The target is a DUF4258 domain-containing protein from Chloroflexota.

Target sequence: MSLRDIQERIQTNNYCLTRHALEECRARQIRLQDVKDAVSNGKVIETHVDDWGFDCFLVAGERFKGDVIHVACKIVEDVLQINMVYYPHPHLWEIDRKRKKR

Starting nanobody, numbered sequentially along the chain: QVQLVESGGGLVQAGGSLRLSCVVSGSISGSISVGWYRQAPGKQRELVAAIDSYGTAGYVDSVKGRFTISKDNAKKTVYLQMNSLKPEDTADYFCNLIAYAFKEITVWGQGTQVTVSS

Predicted structure:
């Protein structure tokens, strides 16, 4: 299973976000289009097969230049399921926030 | 079931050095971010250094140039090299791991005490 297979499902609207993924996007102010853009320009940085035999992928991509997000997804019955969307460096973000507030 | 174990703390004179270790046990997939925090008596716990899964390191101003965070992926260990130690560095030091996979995992270690005497 390749990055092209993931991107094709995004392009053909053959995907879904779990309730958890939608809630995480809302909490982090990540739009659905941002997720689609990140997958379209991103790369697979991790793969594995879960306990139920589904192919799982971690895609790293940008919402816009310099703004990296990670998208955890898997293929379930030929549909791309987006399970988690997040920023990959929460501790570094905390350091930068403290510096800016001073 | 991920666990963190800190070690390397102790008593050291001002100007001295210590190397703290944070050993990660258990299986983690996804991106991993690790921060070293410290807590002095009567103060809030504060982040002092961080490293992400890409190897990018960051530091708060009070330790920049004196502390170095690094990792050894083969040993599943994150290090904090502390040089030119000052009495104000005296604190309990904790590592915190945040890992993302198909769910978020956050874990704290038990801490290791660093005491810097003048």
């Amino acid at each position: 299973m390749s990055l092209r297979d993931i991107q094709e499902r995004i392009q053909t609207n053959n995907y879904c976000l779990t309730r958890h993924a939608l809630e995480e996007c809302r909490a982090r102010q990540i739009r659905l289009q941002d997720v689609k853009d990140a997958v379209s320009n991103g790369k697979v940085i991790e793969t594995h097969v879960d306990d139920w035999g589904f192919d799982c992928f971690l895609v790293a991509g940008e919402r816009f230049k310099g703004d990296v997000i990670h998208v955890a997804c898997k293929i379930v019955e030929d549909v791309l399921q987006i399970n988690m969307v997040y920023y990959p460096h929460p501790h570094l973000w905390e350091i930068d926030r403290k510096r800016k507030k001073r | 079931q991920v666990q963190l174990v800190e070690s390397g703390g102790g008593l050291v004179q001002a100007g001295g050095s210590l190397r703290l270790s944070c050993v990660v046990s258990g299986s983690i997939s996804g991106s991993i971010s690790v921060g070293w925090y410290r807590q002095a008596p009567g103060k809030q716990r504060e982040l002092v250094a961080a490293i992400d899964s890409y190897g990018t390191a960051g530091y708060v101003d009070s330790v920049k140039g004196r502390f170095t965070i690094s990792k050894d992926n083969a040993k599943k260990t994150v290090y904090l090299q502390m040089n030119s130690l000052k009495p104000e560095d005296t604190a309990d030091y904790f590592c915190n791991l945040i890992a993302y996979a198909f769910k978020e995992i956050t874990v704290w270690g038990q801490g290791t005490q660093v005491t810097v005497s003048s």

All structures and binding effects described here are predicted by computation rather than measured.

## Mutant 1: position 96

Judged against the starting design, our first incumbent, changing the binder's asparagine 96 to serine confers diminished predicted binding. Asn96, in the CDR3 loop, hydrogen-bonds to the target's His91. Serine is shorter and may not reach that partner, although the mutant cannot be placed reliably enough to tell.

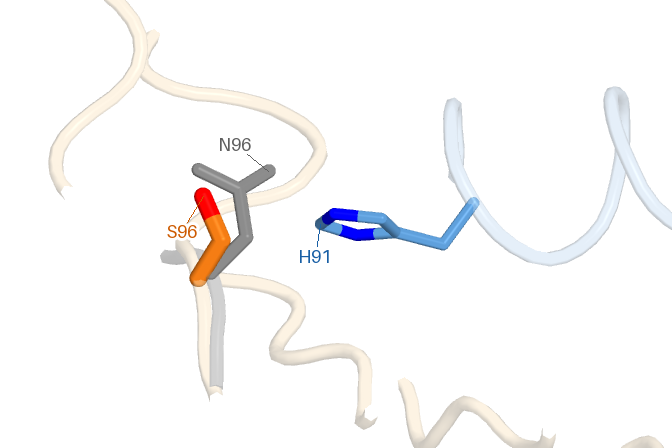
Asparagine 96 to serine, overlaid on the earlier pose beside His91, with the old side chain gray, the new one orange and the target blue. Dashes in these pictures mark polar contacts in a single prediction; the text counts only contacts that most of the models share.

## Mutant 2: positions 31 and 34

With serine 31 to asparagine and valine 34 to threonine, both in CDR1, predicted binding holds. Ser31 rests against the target's Pro88. Asparagine keeps this contact, hydrogen-bonds to that proline's backbone and reaches the target's His70. Position 34 only grazes the target's His91 either way. The added contacts bring the pair no clear gain, so the incumbent stays.

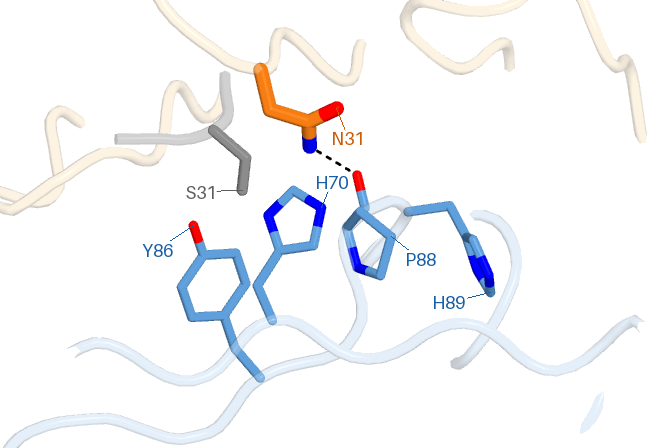
Serine 31 to asparagine, with target His70, Tyr86, Pro88 and His89.

## Mutant 3: positions 29 and 100

Changing serine 29 to glycine and tyrosine 100 to asparagine should make binding weaker. Ser29, in CDR1, merely brushes the target's Glu46, whereas Tyr100, in CDR3, lies against the target's Met84, Tyr86 and Pro90. The mutant has no dependable pose. A small amide plausibly covers this largely nonpolar patch poorly, but the glycine may also contribute.

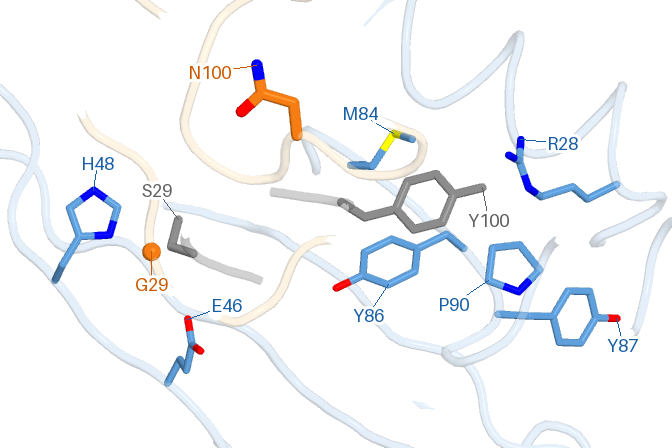
Tyrosine 100 to asparagine and serine 29 to glycine, with target residues including Glu46, Met84, Tyr86 and Pro90.

## Mutant 4: positions 100 and 102

The short version for tyrosine 100 to aspartate with phenylalanine 102 to asparagine is likely worse binding. Phe102, also in CDR3, nestles among the target's His48, Cys56, Ala72, Cys73 and Asn83. The mutant's placement is uncertain, but trading both rings for small polar groups presumably sacrifices buried nonpolar surface. The loss cannot be divided between the edits.

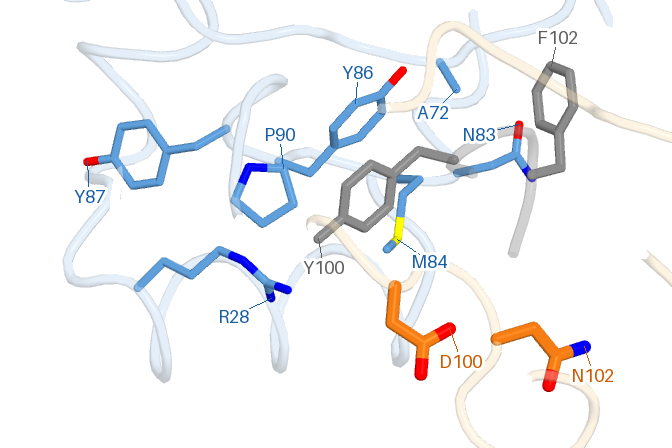
Tyrosine 100 to aspartate and phenylalanine 102 to asparagine, overlaid on the earlier pose near target Ala72, Asn83, Met84 and Tyr86.

## Mutant 5: position 59

Against the incumbent, tyrosine 59 to asparagine likely ties on binding. This CDR2 tyrosine only skims the target's Ile95 and Arg99. The asparagine hydrogen-bonds through its backbone to Arg99, and the binder's Lys64 no longer sits close to that similarly charged arginine. Both changes look favorable, yet neither brings an evident benefit, and the edit is not kept.

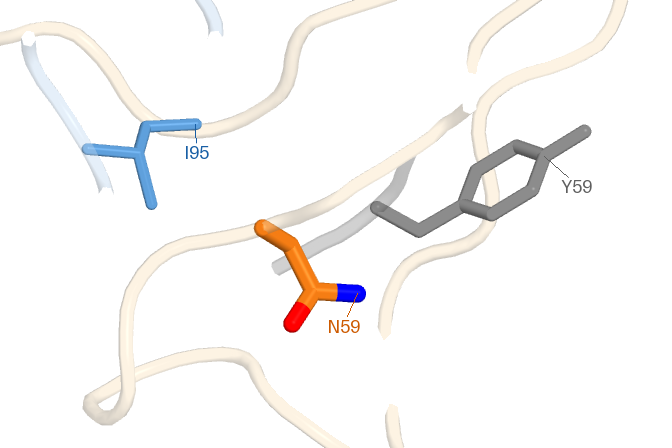
Tyrosine 59 to asparagine, with target Ile95.

## Mutant 6: position 100

Judged against the incumbent, tyrosine 100 to threonine confers diminished predicted binding. No trustworthy pose emerges, but this time the effect belongs to position 100 alone. Short, branched threonine probably cannot cover the surface that tyrosine meets on the target's Met84, Tyr86 and Pro90.

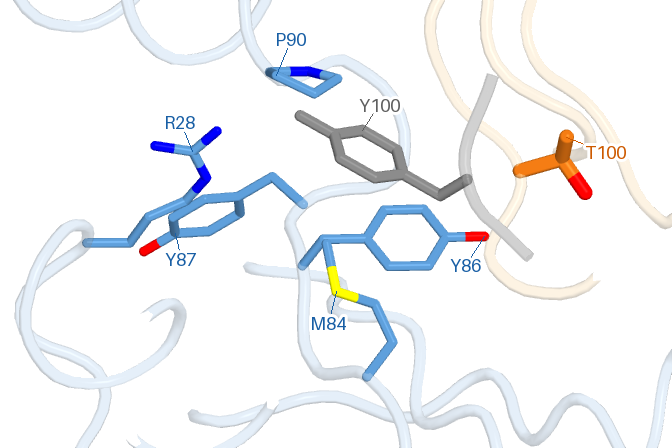
Tyrosine 100 to threonine, with target residues including Met84, Tyr86 and Pro90.

## Mutant 7: position 29

Predicted binding with serine 29 to histidine improves. Like the serine, the histidine makes only glancing contact with the target's Glu46. Nearby, however, the binder's Ser31 gains a hydrogen bond to the target's His70. The benefit may therefore be indirect, through a shift in how CDR1 sits. This mutant becomes the incumbent.

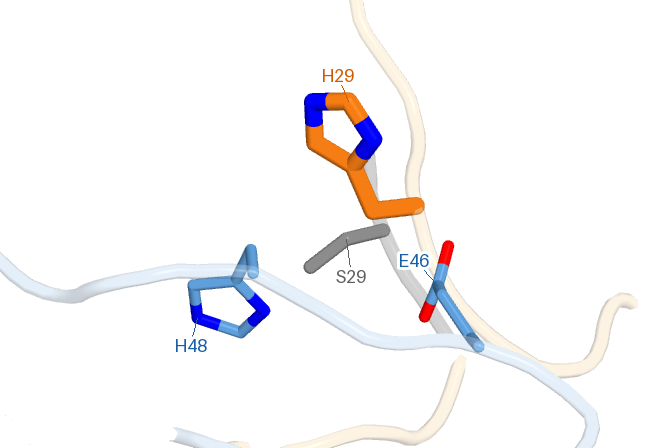
Serine 29 to histidine, with target Glu46 and His48.

## Mutant 8: position 102

Changing phenylalanine 102 to tryptophan should make binding much weaker. The model can no longer seat the binder with confidence. Tryptophan is still aromatic but considerably larger, which suggests that the space bounded by the target's His48, Cys56, Ala72, Cys73 and Asn83 has little room beyond a phenyl ring.

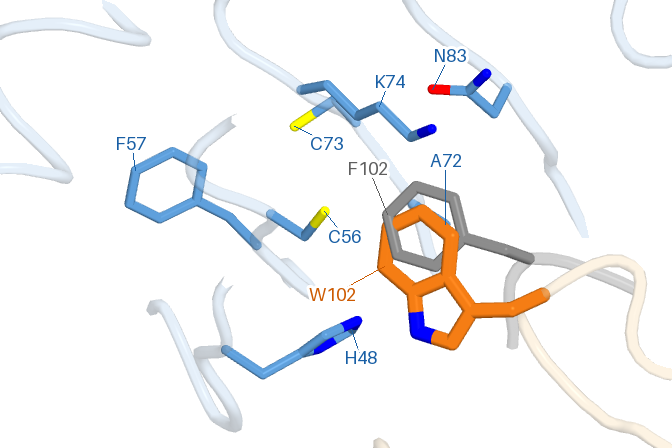
Phenylalanine 102 to tryptophan, with target residues including His48, Cys56, Ala72, Cys73 and Asn83.

## Mutant 9: positions 100 and 102

For tyrosine 100 to tryptophan with phenylalanine 102 to tyrosine, the verdict is likely far worse binding. In the current incumbent, Tyr100 supplements its packing with a hydrogen bond to the target's Arg28 and a backbone hydrogen bond to the target's Tyr86. The mutant's pose is unresolved. Either the larger ring at 100 or the added hydroxyl at 102 could crowd the interface.

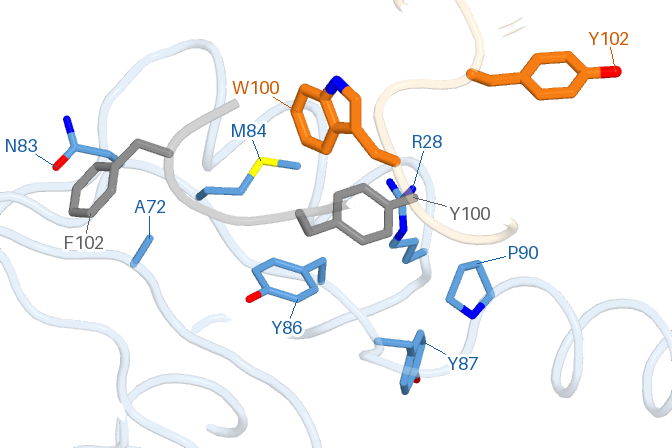
Tyrosine 100 to tryptophan and phenylalanine 102 to tyrosine, overlaid on the earlier pose near target Arg28, Ala72, Met84 and Tyr86.

## Mutant 10: position 104

Against the incumbent, glutamate 104 to methionine likely ties on binding. This CDR3 position exchanges a faint contact with the target's Arg28 for an equally faint one with the target's Met84. The binder's Tyr100 also loses its hydrogen bond to Arg28, which hints that the bond is dispensable. The incumbent is unchanged.

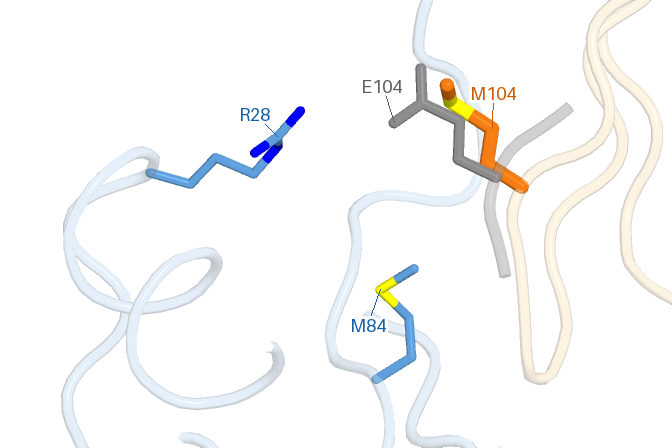
Glutamate 104 to methionine, with target Arg28 and Met84.

## Mutant 11: positions 96 and 100

Relative to the incumbent, asparagine 96 to histidine with tyrosine 100 to aspartate confers diminished predicted binding. There is no reliable structure to inspect. Histidine may not reproduce the asparagine's hydrogen bond to the target's His91, while aspartate would put a charge against the target's Met84, Tyr86 and Pro90. Either could account for the loss.

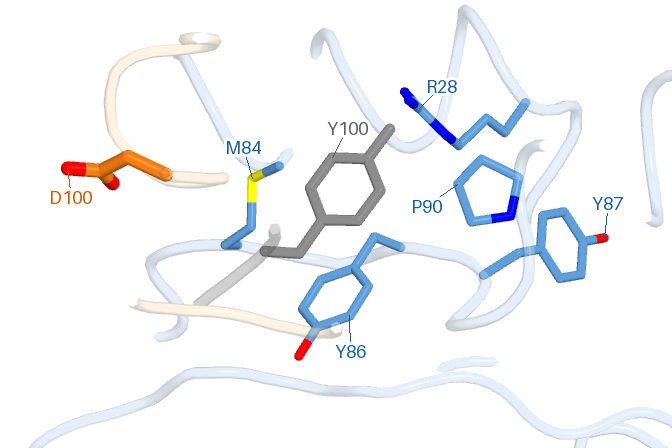
Tyrosine 100 to aspartate, overlaid on the earlier pose near target Arg28, Met84, Tyr86 and Pro90.

## Mutant 12: position 30

Predicted binding with glycine 30 to tyrosine worsens sharply. In the incumbent, this CDR1 glycine lightly touches the target's Glu46 and Leu58, and the mutant finds no convincing placement. Glycine allows close approach and unusual backbone angles, so a bulky ring may either collide with the target or distort the loop.

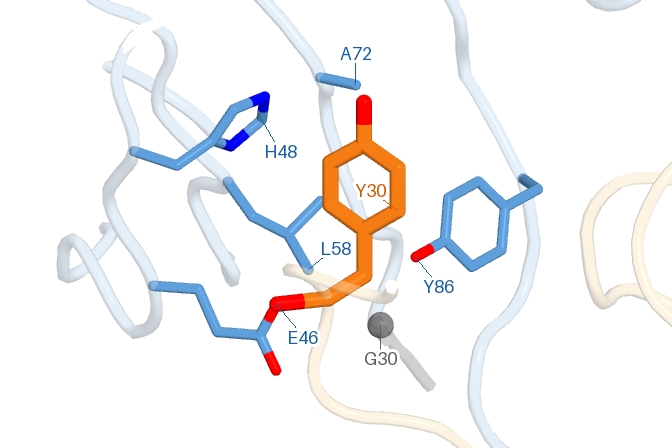
Glycine 30 to tyrosine, with target residues including Glu46, His48 and Leu58.

## Mutant 13: positions 98 and 101

Changing isoleucine 98 to lysine and alanine 101 to glycine, both in CDR3, should make binding tighter. Lysine lies against the target's Pro90 and His91 as isoleucine did, presumably using its hydrocarbon stem. Glycine retains alanine's light contacts with the target's Ala72, Met84 and Tyr86 and also brushes its Leu58. The binder's Tyr100 loses its hydrogen bond to the target's Arg28.

The loop may settle more comfortably, but these contacts do not clearly explain the gain, and neither edit is tested alone. Both pass into the new incumbent.

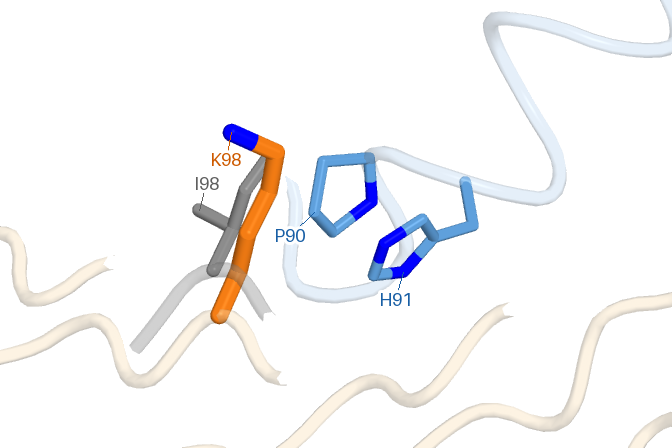
Isoleucine 98 to lysine, with target Pro90 and His91.

## Mutant 14: positions 58 and 100

In short, glycine 58 to arginine with tyrosine 100 to leucine likely gives far worse binding. Gly58, in CDR2, sits at the edge of the target's Leu92 and Ile95, while Tyr100 now packs against the target's Tyr86 and Pro90. The mutant's position remains in doubt. A long, charged arginine may fit badly beside that nonpolar helical surface, so the result is no verdict on leucine alone.

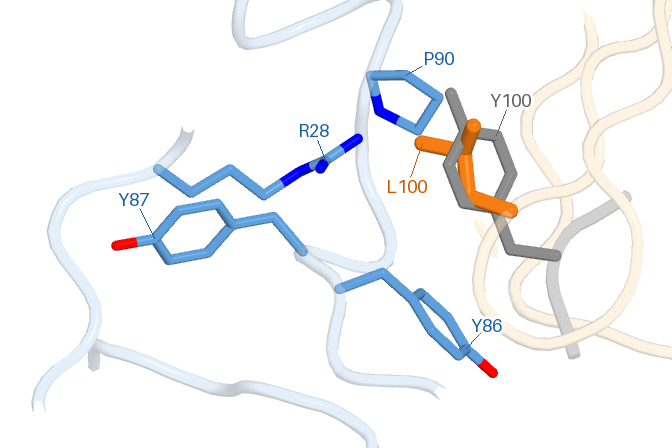
Tyrosine 100 to leucine, overlaid on the earlier pose near target Arg28, Tyr86, Tyr87 and Pro90.

## Mutant 15: position 100

Against the incumbent, tyrosine 100 to methionine likely wins on binding by a wide margin. Methionine preserves the backbone hydrogen bond to the target's Tyr86 and the packing against its Tyr86 and Pro90, and it also reaches the target's Pro88.

An aromatic ring is evidently not required here. A long, flexible, nonpolar chain may follow this surface better than a rigid ring or a short or branched side chain. This mutant becomes the incumbent.

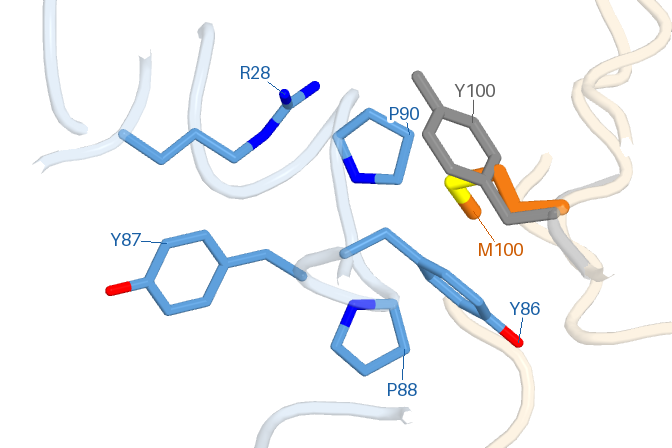
Tyrosine 100 to methionine, with target residues including Tyr86, Pro88 and Pro90.

## Mutant 16: position 57

Judged against the incumbent, alanine 57 to tryptophan confers greatly diminished predicted binding. This CDR2 alanine makes only marginal contact with the target's Leu92. Tryptophan might seem a natural partner for a leucine, but the mutant yields no credible pose. Its bulk may disturb the loop or obstruct the approach to the target.

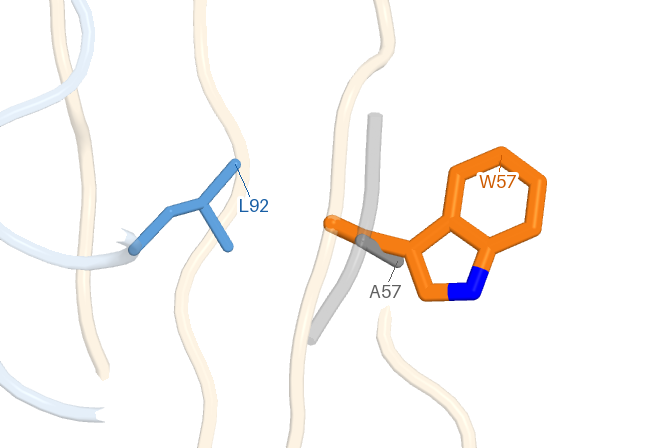
Alanine 57 to tryptophan, overlaid on the earlier pose beside target Leu92.

## Mutant 17: position 50

Predicted binding with alanine 50 to serine worsens markedly. The methyl group of Ala50, in CDR2, presses against the target's His91 and Leu92. Serine adds only a hydroxyl, yet the binding arrangement becomes uncertain. A plausible reason is that this snug site offers a polar group no compensation for leaving water.

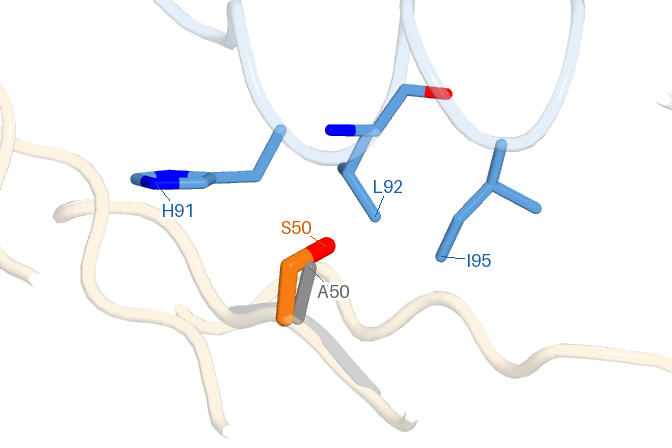
Alanine 50 to serine, overlaid on the earlier pose near target His91, Leu92 and Ile95.

## Mutant 18: position 50

Changing alanine 50 to phenylalanine should make binding much weaker. The pose shifts, and the new ring makes no consistent contact with the target. The binder's Phe102 gains packing against the target's Phe57, but binder Ser31 loses its hydrogen bond to target His70 and its packing against Tyr86, and binder Asp52 parts from target His89. Together with the serine result, this suggests that position 50 needs to be both small and nonpolar.

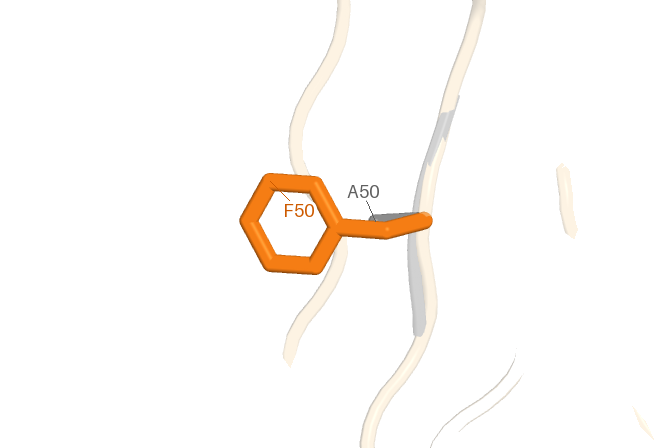
Alanine 50 to phenylalanine, with the old binder overlaid on the new pose and no target residue near enough to draw.

## What the predictions favor

The best design is mutant 15, which carries serine 29 to histidine, isoleucine 98 to lysine, tyrosine 100 to methionine and alanine 101 to glycine. It is predicted to bind far better than the starting nanobody, although its interface is modeled with only moderate confidence.

Final sequence: QVQLVESGGGLVQAGGSLRLSCVVSGSIHGSISVGWYRQAPGKQRELVAAIDSYGTAGYVDSVKGRFTISKDNAKKTVYLQMNSLKPEDTADYFCNLKAMGFKEITVWGQGTQVTVSS

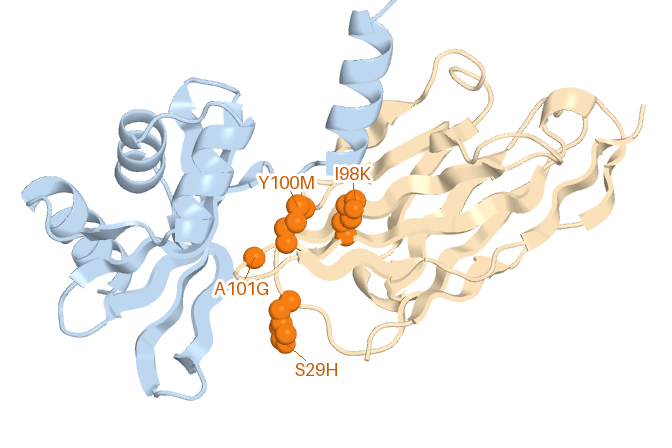
The final complex, with the target pale blue, the binder pale orange and the side chains that differ from the start shown as orange spheres.

On the target's strands and adjoining loop, the predictions favor closely fitted nonpolar side chains from CDR3. Binder position 100 does best with flexible methionine along the target's Tyr86, Pro88 and Pro90. Position 102 does best with phenylalanine among the target's His48, Cys56, Leu58, Ala72, Cys73 and Asn83. Lys98 and Gly101 are favored as a pair.

Around the target's His91, the models favor small, nonpolar Ala50 and a hydrogen bond from Asn96. The binder's Ser33, Tyr37, Leu47, Asp52 and Thr56 also contact this helical region, though none is tested by an edit. In CDR1, histidine is preferred at 29, Gly30 hydrogen-bonds through its backbone to the target's Glu46, and Ser31 joins CDR2's Tyr54 in hydrogen-bonding to the target's His70.

The predictions argue against bulk at binder positions 30, 50 and 57, a larger ring at 102, serine at 50 or 96, and short polar side chains at 100. Overall, they favor side chains matched in size and polarity to each site over ones that merely add surface or hydrogen bonds.